Mutating a minibinder against a plant leucine-rich repeat protein

The target was a Brassicaceae protein, or possibly one domain of it, known as leucine-rich repeat-containing N-terminal plant-type domain-containing protein. Its binding site combined a strand near the start of the chain with neighbouring loop and helix residues, both hydrophobic and charged.

Target sequence: MSSPQLSKLDFSYNDFSGHIFQGLGRCLRLSVLRAGFNNLSGEIPSDIYNLSKLEQLFLPANQLTGKIDNNITRLKKLTSLELYFNHLEGEIPMDIGKLSSLQLHINNLTGLRALAF

Starting binder, 92 residues: GSARLDIYILDEDSGKEYEITIDEDDDDLSEEEVEEAFEEIFPDYDDDADDDDDDDDDDDSDIWIRITRSSGASSAMLYAAVLLALLLFLSR

Predicted starting complex, target first:
């Protein structure tokens, strides 16, 4: 008998504040996390990089800080990473090109190569 | 004040949809208590979970949860509501 597992969570376009909850990294079947257009702050929790089935990470228009962690490359199924309109800093991790299906939407980063259009 | 969450849940296997409204008085809700509850229900990341096993757990239902409206709700209340919804499905 199957049991329910959280596979997609979307709380985008709300007024939530605070940090992205570290416990979300325990929802190992999560393939879609959408939390864009809120007032979230702090850094992206490192436990998010445990979500090996994650295909979409949608976090634009928040107040997130810090850098894109090199462990982003552990998300081998990631096809969409949207982080624009935040306060992220630093460089795109050099190994991000190993995510061959990735569409990347980030601004305010040094070293970012513009996506082909 | 008071807090309200309107939650949409889809069970992908059955196609059934649920709409839940959670109203809560402004009692303190600790992020630590929520995290502890998540740890009890969702096991820690394990090195065995890094195996190249593409066999999705076909026995399990995939659950979509979307917050369709919120008023006065904290992020801790959000995560507690997600946990509660999953627990209700586990108990059925």
């Amino acid at each position: 008998m199957s049991s329910p597992q959280l596979s997609k969570l979307d709380f985008s376009y709300n007024d939530f504040s605070g940090h992205i909850f570290q416990g979300l990294g325990r929802c190992l079947r999560l393939s879609v996390l959408r939390a864009g257009f809120n007032n979230l702050s702090g850094e992206i929790p490192s436990d998010i990089y445990n979500l090996s089935k994650l295909e979409q990470l949608f976090l634009p228009a928040n107040q997130l800080t810090g850098k894109i962690d090199n462990n982003i490359t552990r998300l081998k199924k990631l096809t969409s990473l949207e982080l624009y309109f935040n306060h992220l800093e630093g460089e795109i991790p050099m190994d991000i090109g190993k995510l061959s299906s990735l569409q990347l939407h980030i601004n305010n980063l040094t070293g970012l190569r513009a996506l082909a259009f | 004040g008071s807090a309200r969450l309107d939650i949409y849940i889809l069970d992908e296997d059955s196609g059934k949809e649920y709409e839940i409204t959670i109203d809560e008085d402004d009692d303190d809700l600790s992020e630590e208590e929520v995290e502890e509850a998540f740890e009890e229900i969702f096991p820690d990341y394990d090195d065995d979970a890094d195996d190249d096993d593409d066999d999705d757990d076909d026995d399990d239902s995939d659950i979509w949860i979307r917050i369709t409206r919120s008023s006065g709700a904290s992020s801790a209340m959000l995560y507690a509501a997600v946990l509660l919804a999953l627990l209700l499905f586990l108990s059925r």

All structures and binding changes here were computed from modelled interfaces rather than measured. At the outset, the binder's third strand paired with the target strand from Q5 to D10, while its two helices met hydrophobic target residues such as F11, F16 and F21. Each design added mutations to the parent sequence, meaning the best binder so far, and only an improvement replaced that parent.

1. The mutant D44N, Y45W, A73F was classified by prediction as affinity-reducing. In the binder's loops, W45 gained packing against target P4 and R26, and F73 against target F16. Neutral N44, however, gave up the salt bridge to target R26, which may have outweighed those gains.

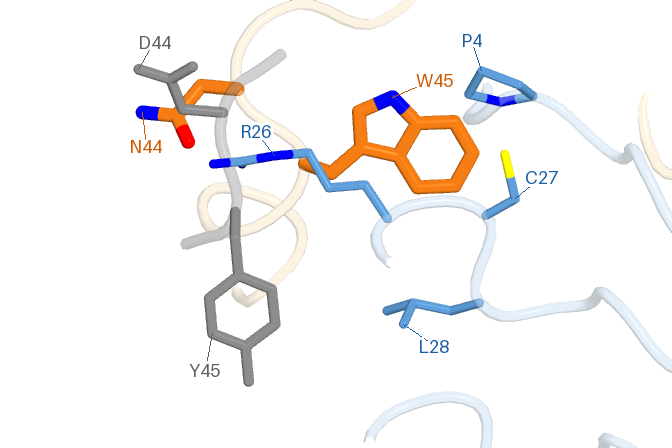
Y45W and D44N near target P4, R26, C27 and L28, with the old binder laid onto the new pose (old side chains gray, new ones orange, target residues blue). Only one of the repeated predictions is pictured each time, with dashes for its possible hydrogen bonds; the text follows the consensus of the predictions, so the two can differ.

2. L5A, E39K and D60A were predicted to make the binder less potent at binding than its parent. No reliable binding arrangement emerged. Binder L5 had rested on target F16, and binder E39 had formed a salt bridge with target R26, so lost packing and charge repulsion were plausible causes.

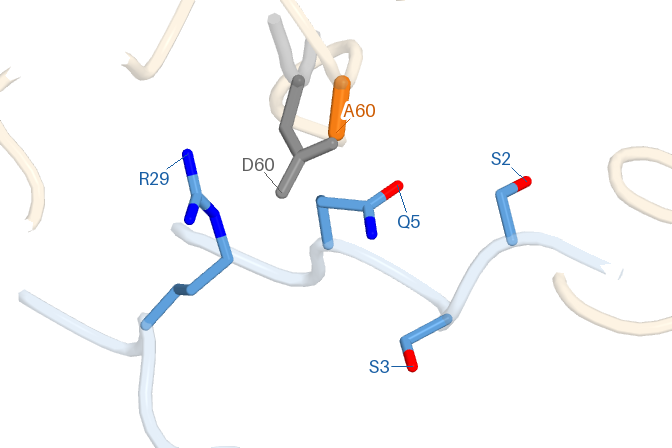
D60A near target S2, S3, Q5 and R29.

3. With D60G, Y79F and L87I present, the binder's hold was predicted to tighten, and this design became the parent. The backbone of loop residue G60 hydrogen-bonded to target R29, perhaps helped by glycine's flexibility. In the second helix, F79 lost the hydroxyl's bond to the backbone of target F21 but still packed against target F11, F21 and L24. Position 87 made no lasting contact before or after.

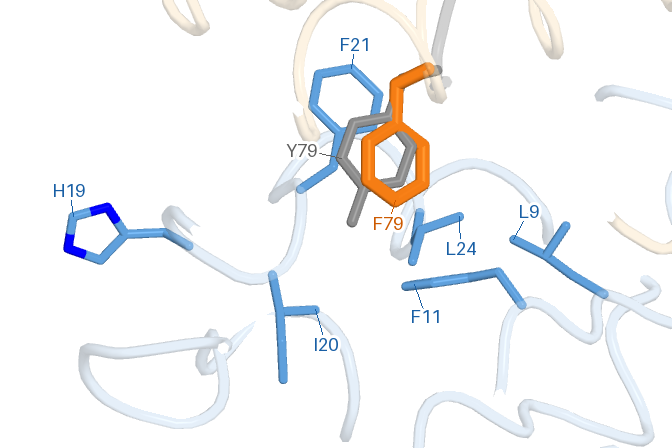
Y79F among target L9, F11, F21 and L24.

4. In predicted binding, the L5V, R69I, L78I variant was greatly impaired, and it could not be placed with confidence. Both binder leucines had contacted target F16, and L78 also target F11, whereas binder R69 had only grazed target N14. Beta-branched replacements may have fitted this aromatic patch poorly.

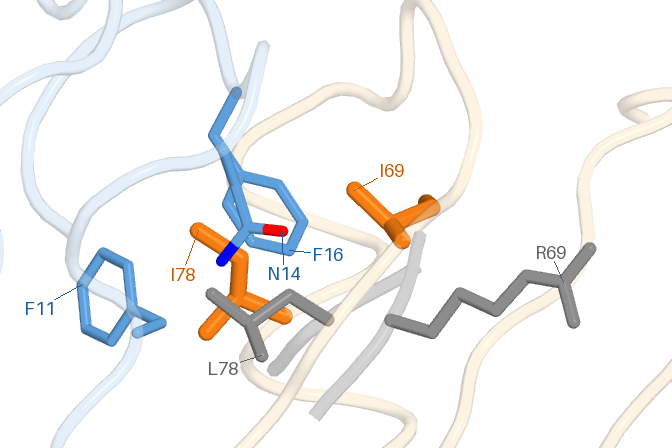
L78I and R69I beside target F11, N14 and F16.

5. The mutant I65L, S74Q, V82E was computed to be affinity-reducing. Strand residue L65 kept its backbone bonds but stopped packing on target L6, and the binder shifted, its first helix losing contact with target F21. Neither Q74 nor E82 held a contact, and a charge at position 82, previously near target L6 and L9, may have been unwelcome.

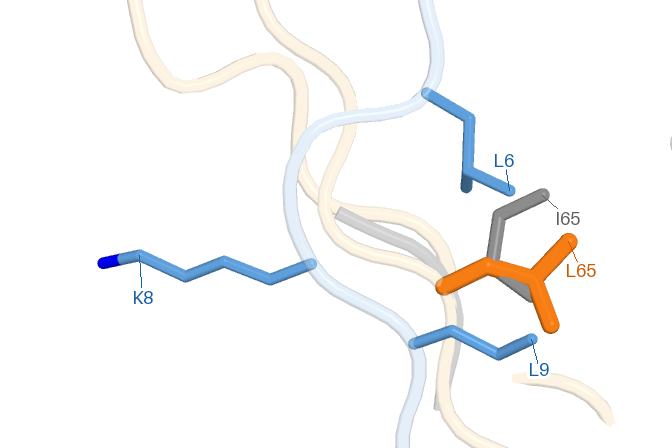
I65L beside target L6, K8 and L9.

6. I63V, R69K and L84E rendered the binder more potent in predicted binding, and all were carried forward. As the binder shifted, V63 traded packing on target L6 for P4 and Q5. Further along the strand, K69 gained a salt bridge to target D15, packing on target F16 and a backbone bond to target N14. Helix residue E84 reached target F21, which the first helix released. No single mutation could be credited.

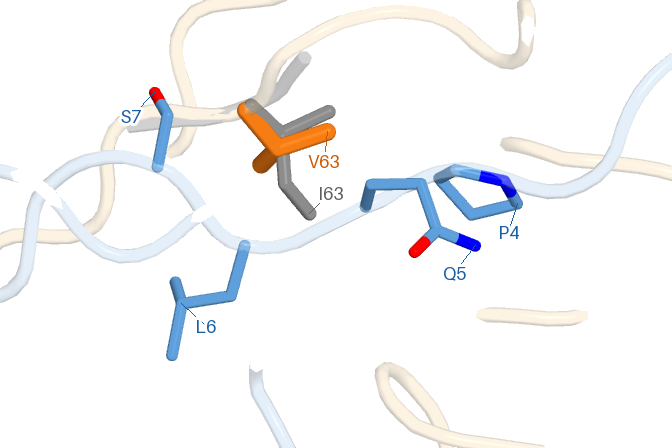
I63V against target P4, Q5, L6 and S7.

7. Given T21I, V63I and W64Y, the binder's hold was expected to stay about level, so the parent remained. Binder position 21 lay off the interface, I63 reproduced valine's contacts, and Y64 leaned on target K8 as tryptophan had. These conservative exchanges appeared tolerated.

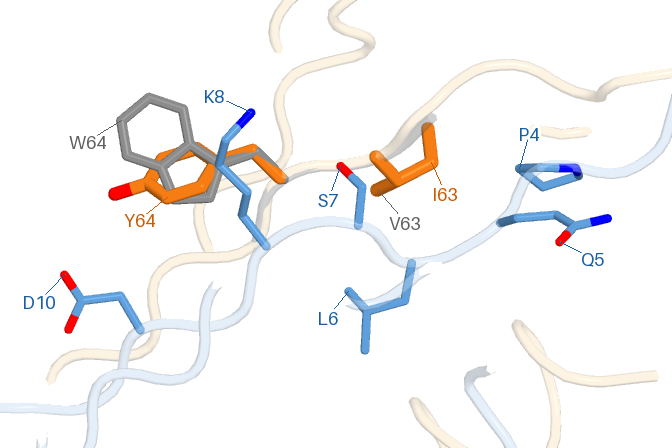
V63I and W64Y along target P4 to K8 and D10.

8. Modelled binding of the S61T, V63N, S91Q variant was severely impaired, with no dependable complex. Binder V63 had packed against target P4 and Q5, and helix residue S91 had hydrogen-bonded to target R26. Polar asparagine may have suited the first site poorly, and longer glutamine the second.

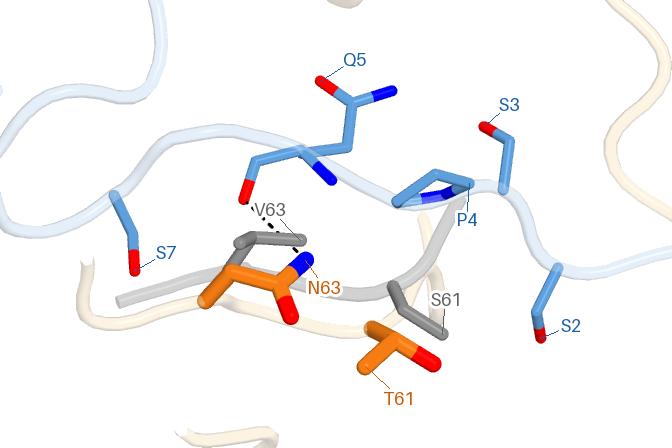
V63N and S61T near target S3, P4, Q5 and S7.

9. The mutant D52V, W64E, I67A was predicted to be strongly affinity-reducing. Binder A67 retained its backbone bonds to target D10 and N14 but no longer reached target F16. Binder E64 still lay against target K8, and position 52 had scarcely touched the target, making lost hydrophobic packing the likeliest explanation.

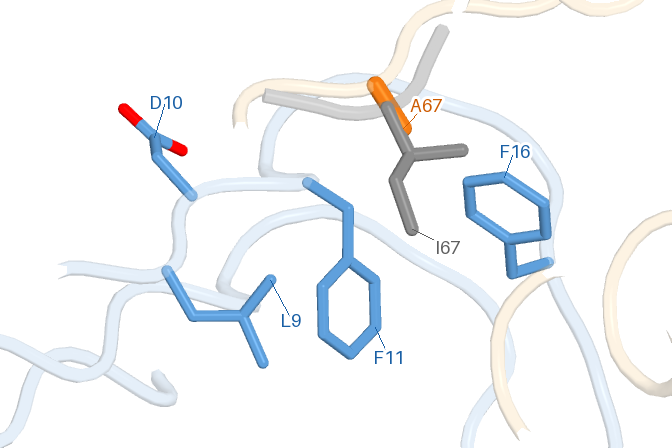
I67A beside target L9, D10, F11 and F16.

10. F42M, D52E and I65T left the binder far less potent in computed binding, and its position was uncertain. Binder F42 had covered target P4, and binder I65 target L6 and L9. Threonine kept the branched shape but would have presented a hydroxyl to those leucines, a probable penalty.

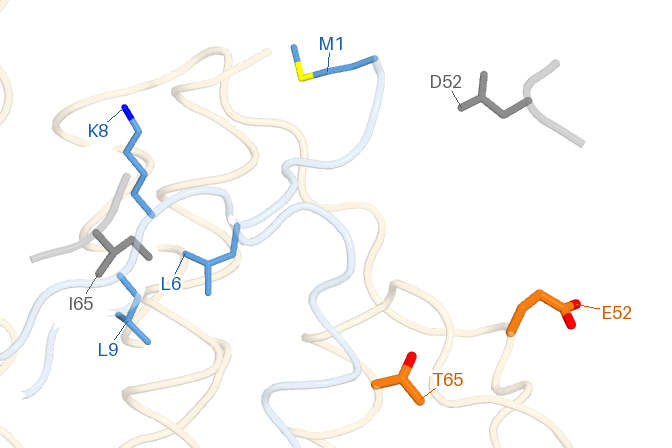
I65T and D52E near target M1, L6, K8 and L9, with the variant laid onto the parent's pose.

11. With D52H, T68Q and E84L in place, the predicted hold loosened greatly. Binder L84 lost glutamate's contact with target F21, while positions 52 and 68 had been marginal to the interface. The binder also moved, losing hydrogen bonds to target S7 and R29. The local changes alone did not explain so large a decline.

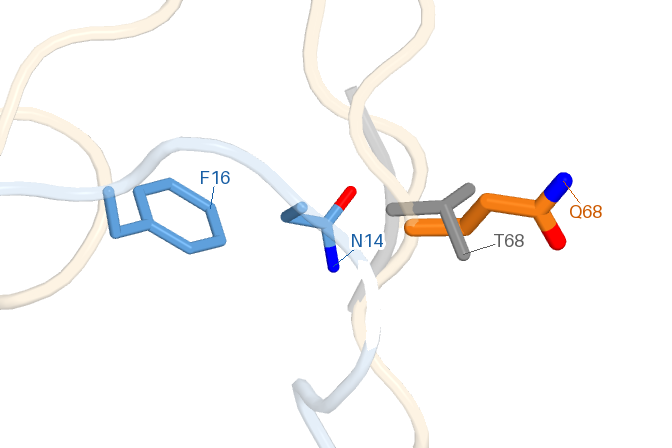
T68Q near target N14 and F16.

12. In predicted binding, the D62N, K69R, S74D variant was essentially unchanged, and it was not kept. Binder N62 replaced a salt bridge to target R29 with a hydrogen bond, and loop residue D74 barely met target D15. Binder R69 preserved the salt bridge to that aspartate, suggesting that either positive side chain served.

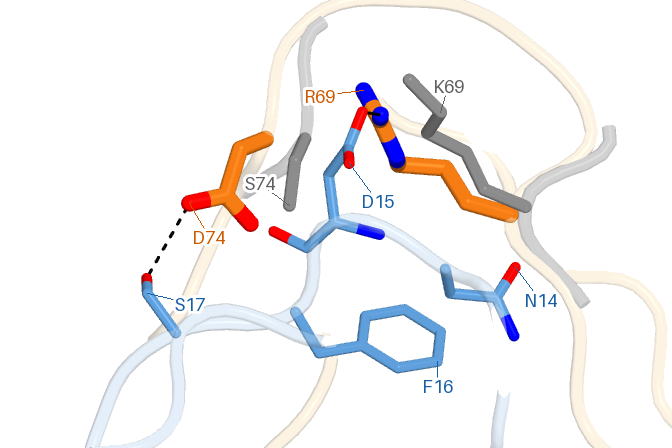
K69R and S74D beside target N14, D15, F16 and S17.

13. The mutant F42M, F79L, I87L was modelled as affinity-reducing. Binder M42 let go of target P4, and binder L87 kept target F21 and C27 but missed L24. Since binder L79 retained target F11 and F16, the other two mutations seemed the likelier causes.

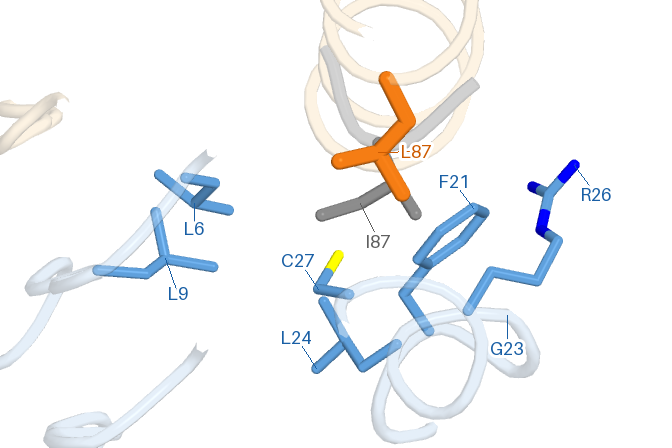
I87L facing target F21, L24, R26 and C27.

14. F42M, D59G and I87S were expected to render the binder much less potent at binding. This time binder M42 still touched target P4, and position 59 remained peripheral. Binder S87 gained a hydrogen bond to target R26 but lost packing on target L24 and C27, suggesting that a small polar group could not replace hydrophobic bulk there.

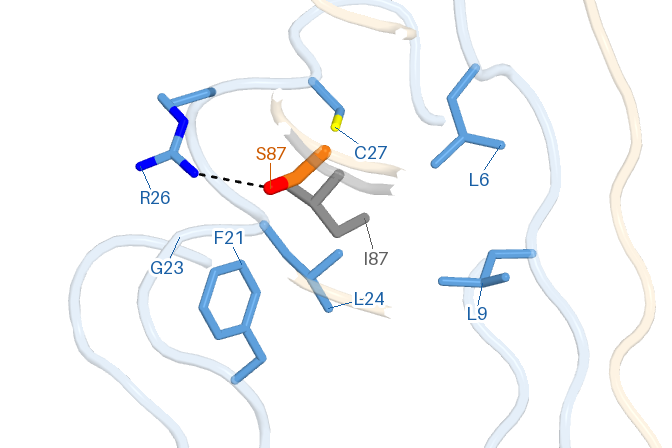
I87S facing target F21, L24, R26 and C27.

15. Once S61Y, V63S and E84V were introduced, the modelled hold loosened sharply. In a shifted complex, binder Y61 lost backbone pairing with target Q5, S63 made hydrogen bonds but no longer packed on target P4 and Q5, and V84 left target F21. The added polar bonds apparently did not compensate.

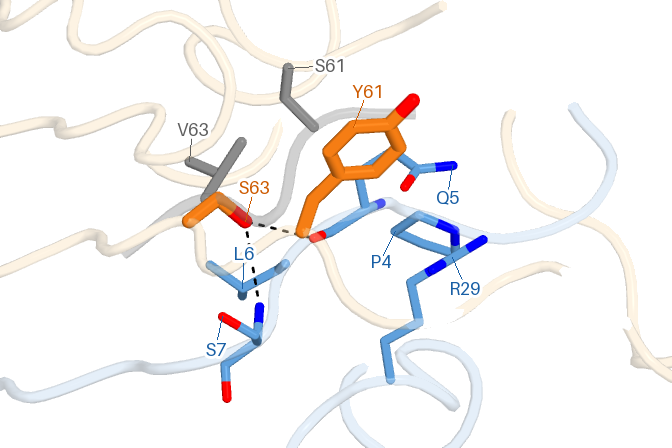
V63S and S61Y near target P4, Q5, S7 and R29.

16. Predicted binding of the S61N, W64E, I65V variant was improved, and it became the parent. Binder N61 extended the backbone pairing to target S3, E64 added a salt bridge to target K8, and V65 still packed on target L6 and L9. Longer pairing and complementary charge could both have helped. The presence of W64E here also strengthened the case against I67A in design 9.

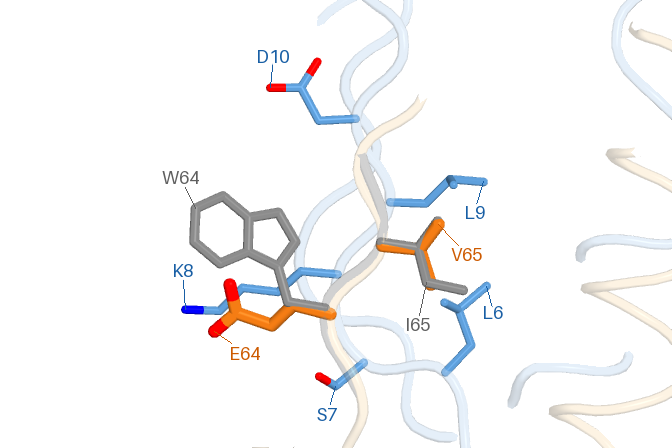
I65V and W64E along target L6 to D10.

17. The mutant E12I, V63T, F89Y had a predicted classification of affinity-reducing. Binder loop residue I12 lost glutamate's hydrogen bond to target S7, while binder T63 and Y89 both lost packing on target P4. Their hydroxyls may have been poor partners for the nonpolar proline ring.

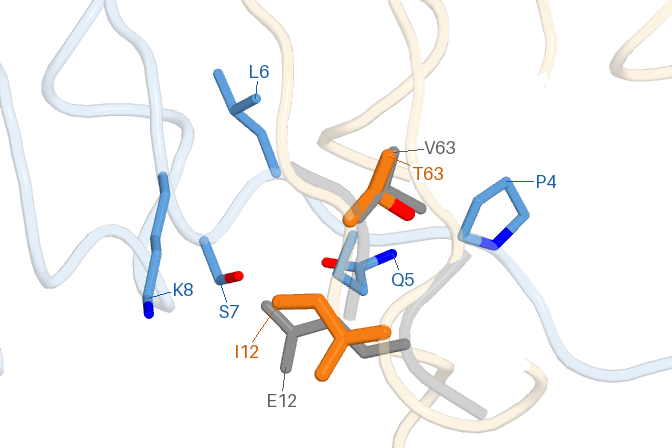
V63T and E12I along target P4 to K8.

18. D59Y, I67W and I87L were predicted to make the binder far less potent at binding, and no trustworthy complex resulted. Binder D59 had bonded through its backbone to target R29, I67 had met target F16, and I87 target F21, L24 and C27. Tryptophan may have been too large at position 67, where alanine had seemed too small.

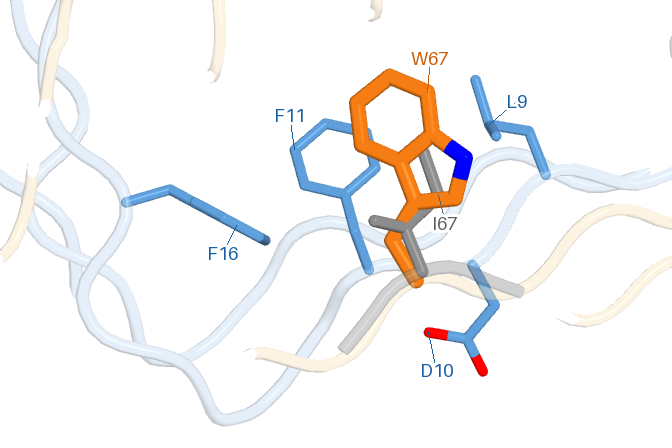
I67W beside target L9, D10, F11 and F16.

19. With N61P, V65Q and I87D present, the hold was expected to loosen greatly, and the binder found no well-defined placement. Proline lacks the backbone amide hydrogen used in strand pairing, while the other mutations put polar or charged groups where the parent had touched target L6, L9, F21 and L24. Any of them could have been damaging.

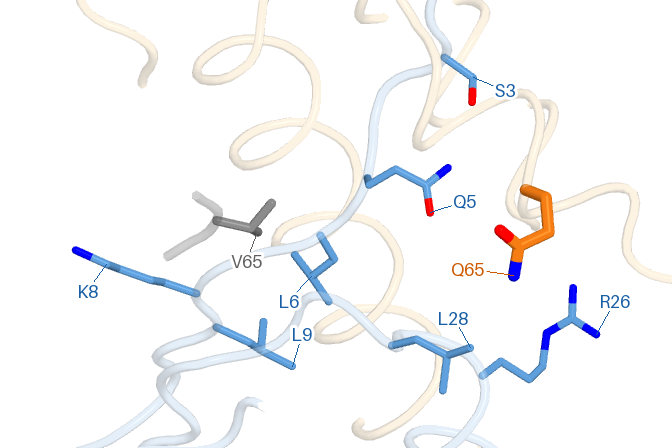
V65Q near target L6, K8 and L9, with the variant laid onto the parent's pose.

The best binder overall was design 16, which carried D60G, S61N, I63V, W64E, I65V, R69K, Y79F, L84E and L87I. Its interface was modelled with confidence, and its predicted binding was far better than that of the start.

Final sequence: GSARLDIYILDEDSGKEYEITIDEDDDDLSEEEVEEAFEEIFPDYDDDADDDDDDDDDDGNDVEVRITKSSGASSAMLFAAVLEALILFLSR

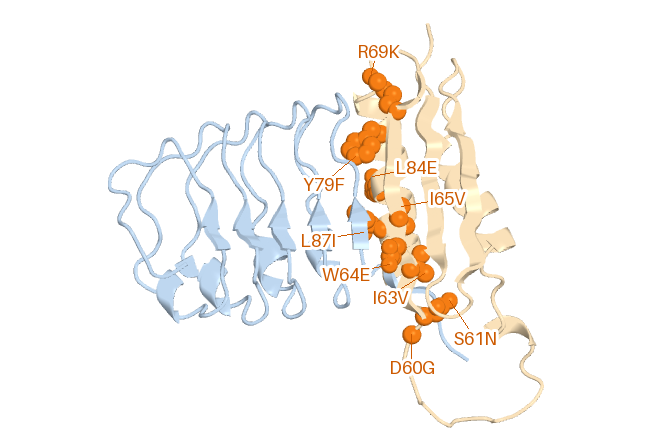
The final complex, with the target pale blue, the binder pale orange and side chains that differ from the start as orange spheres.

The predictions favored a binder strand paired with the target backbone from S3 to D10, bearing branched hydrophobic side chains: valine or isoleucine at 63 for target P4 and at 65 for target L6 and L9, and isoleucine at 67 for target F16. Around these, they favored asparagine at 61, glycine at 60 near target R29, glutamate at 64 opposite target K8, and lysine or arginine at 69 opposite target D15. In the second helix, the preferred binder set F79 against target F11 and F16, E84 against target F21, and I87 against target F21, L24 and C27, while its F89 and loop residue F42 covered target P4.

The predictions disfavored polar side chains at binder positions 63, 65 and 87, leucine at 65 or 87, much smaller or larger residues at 67, methionine at 42, and proline or tyrosine at 61. Because mutations always came in groups, each of these preferences remained an inference.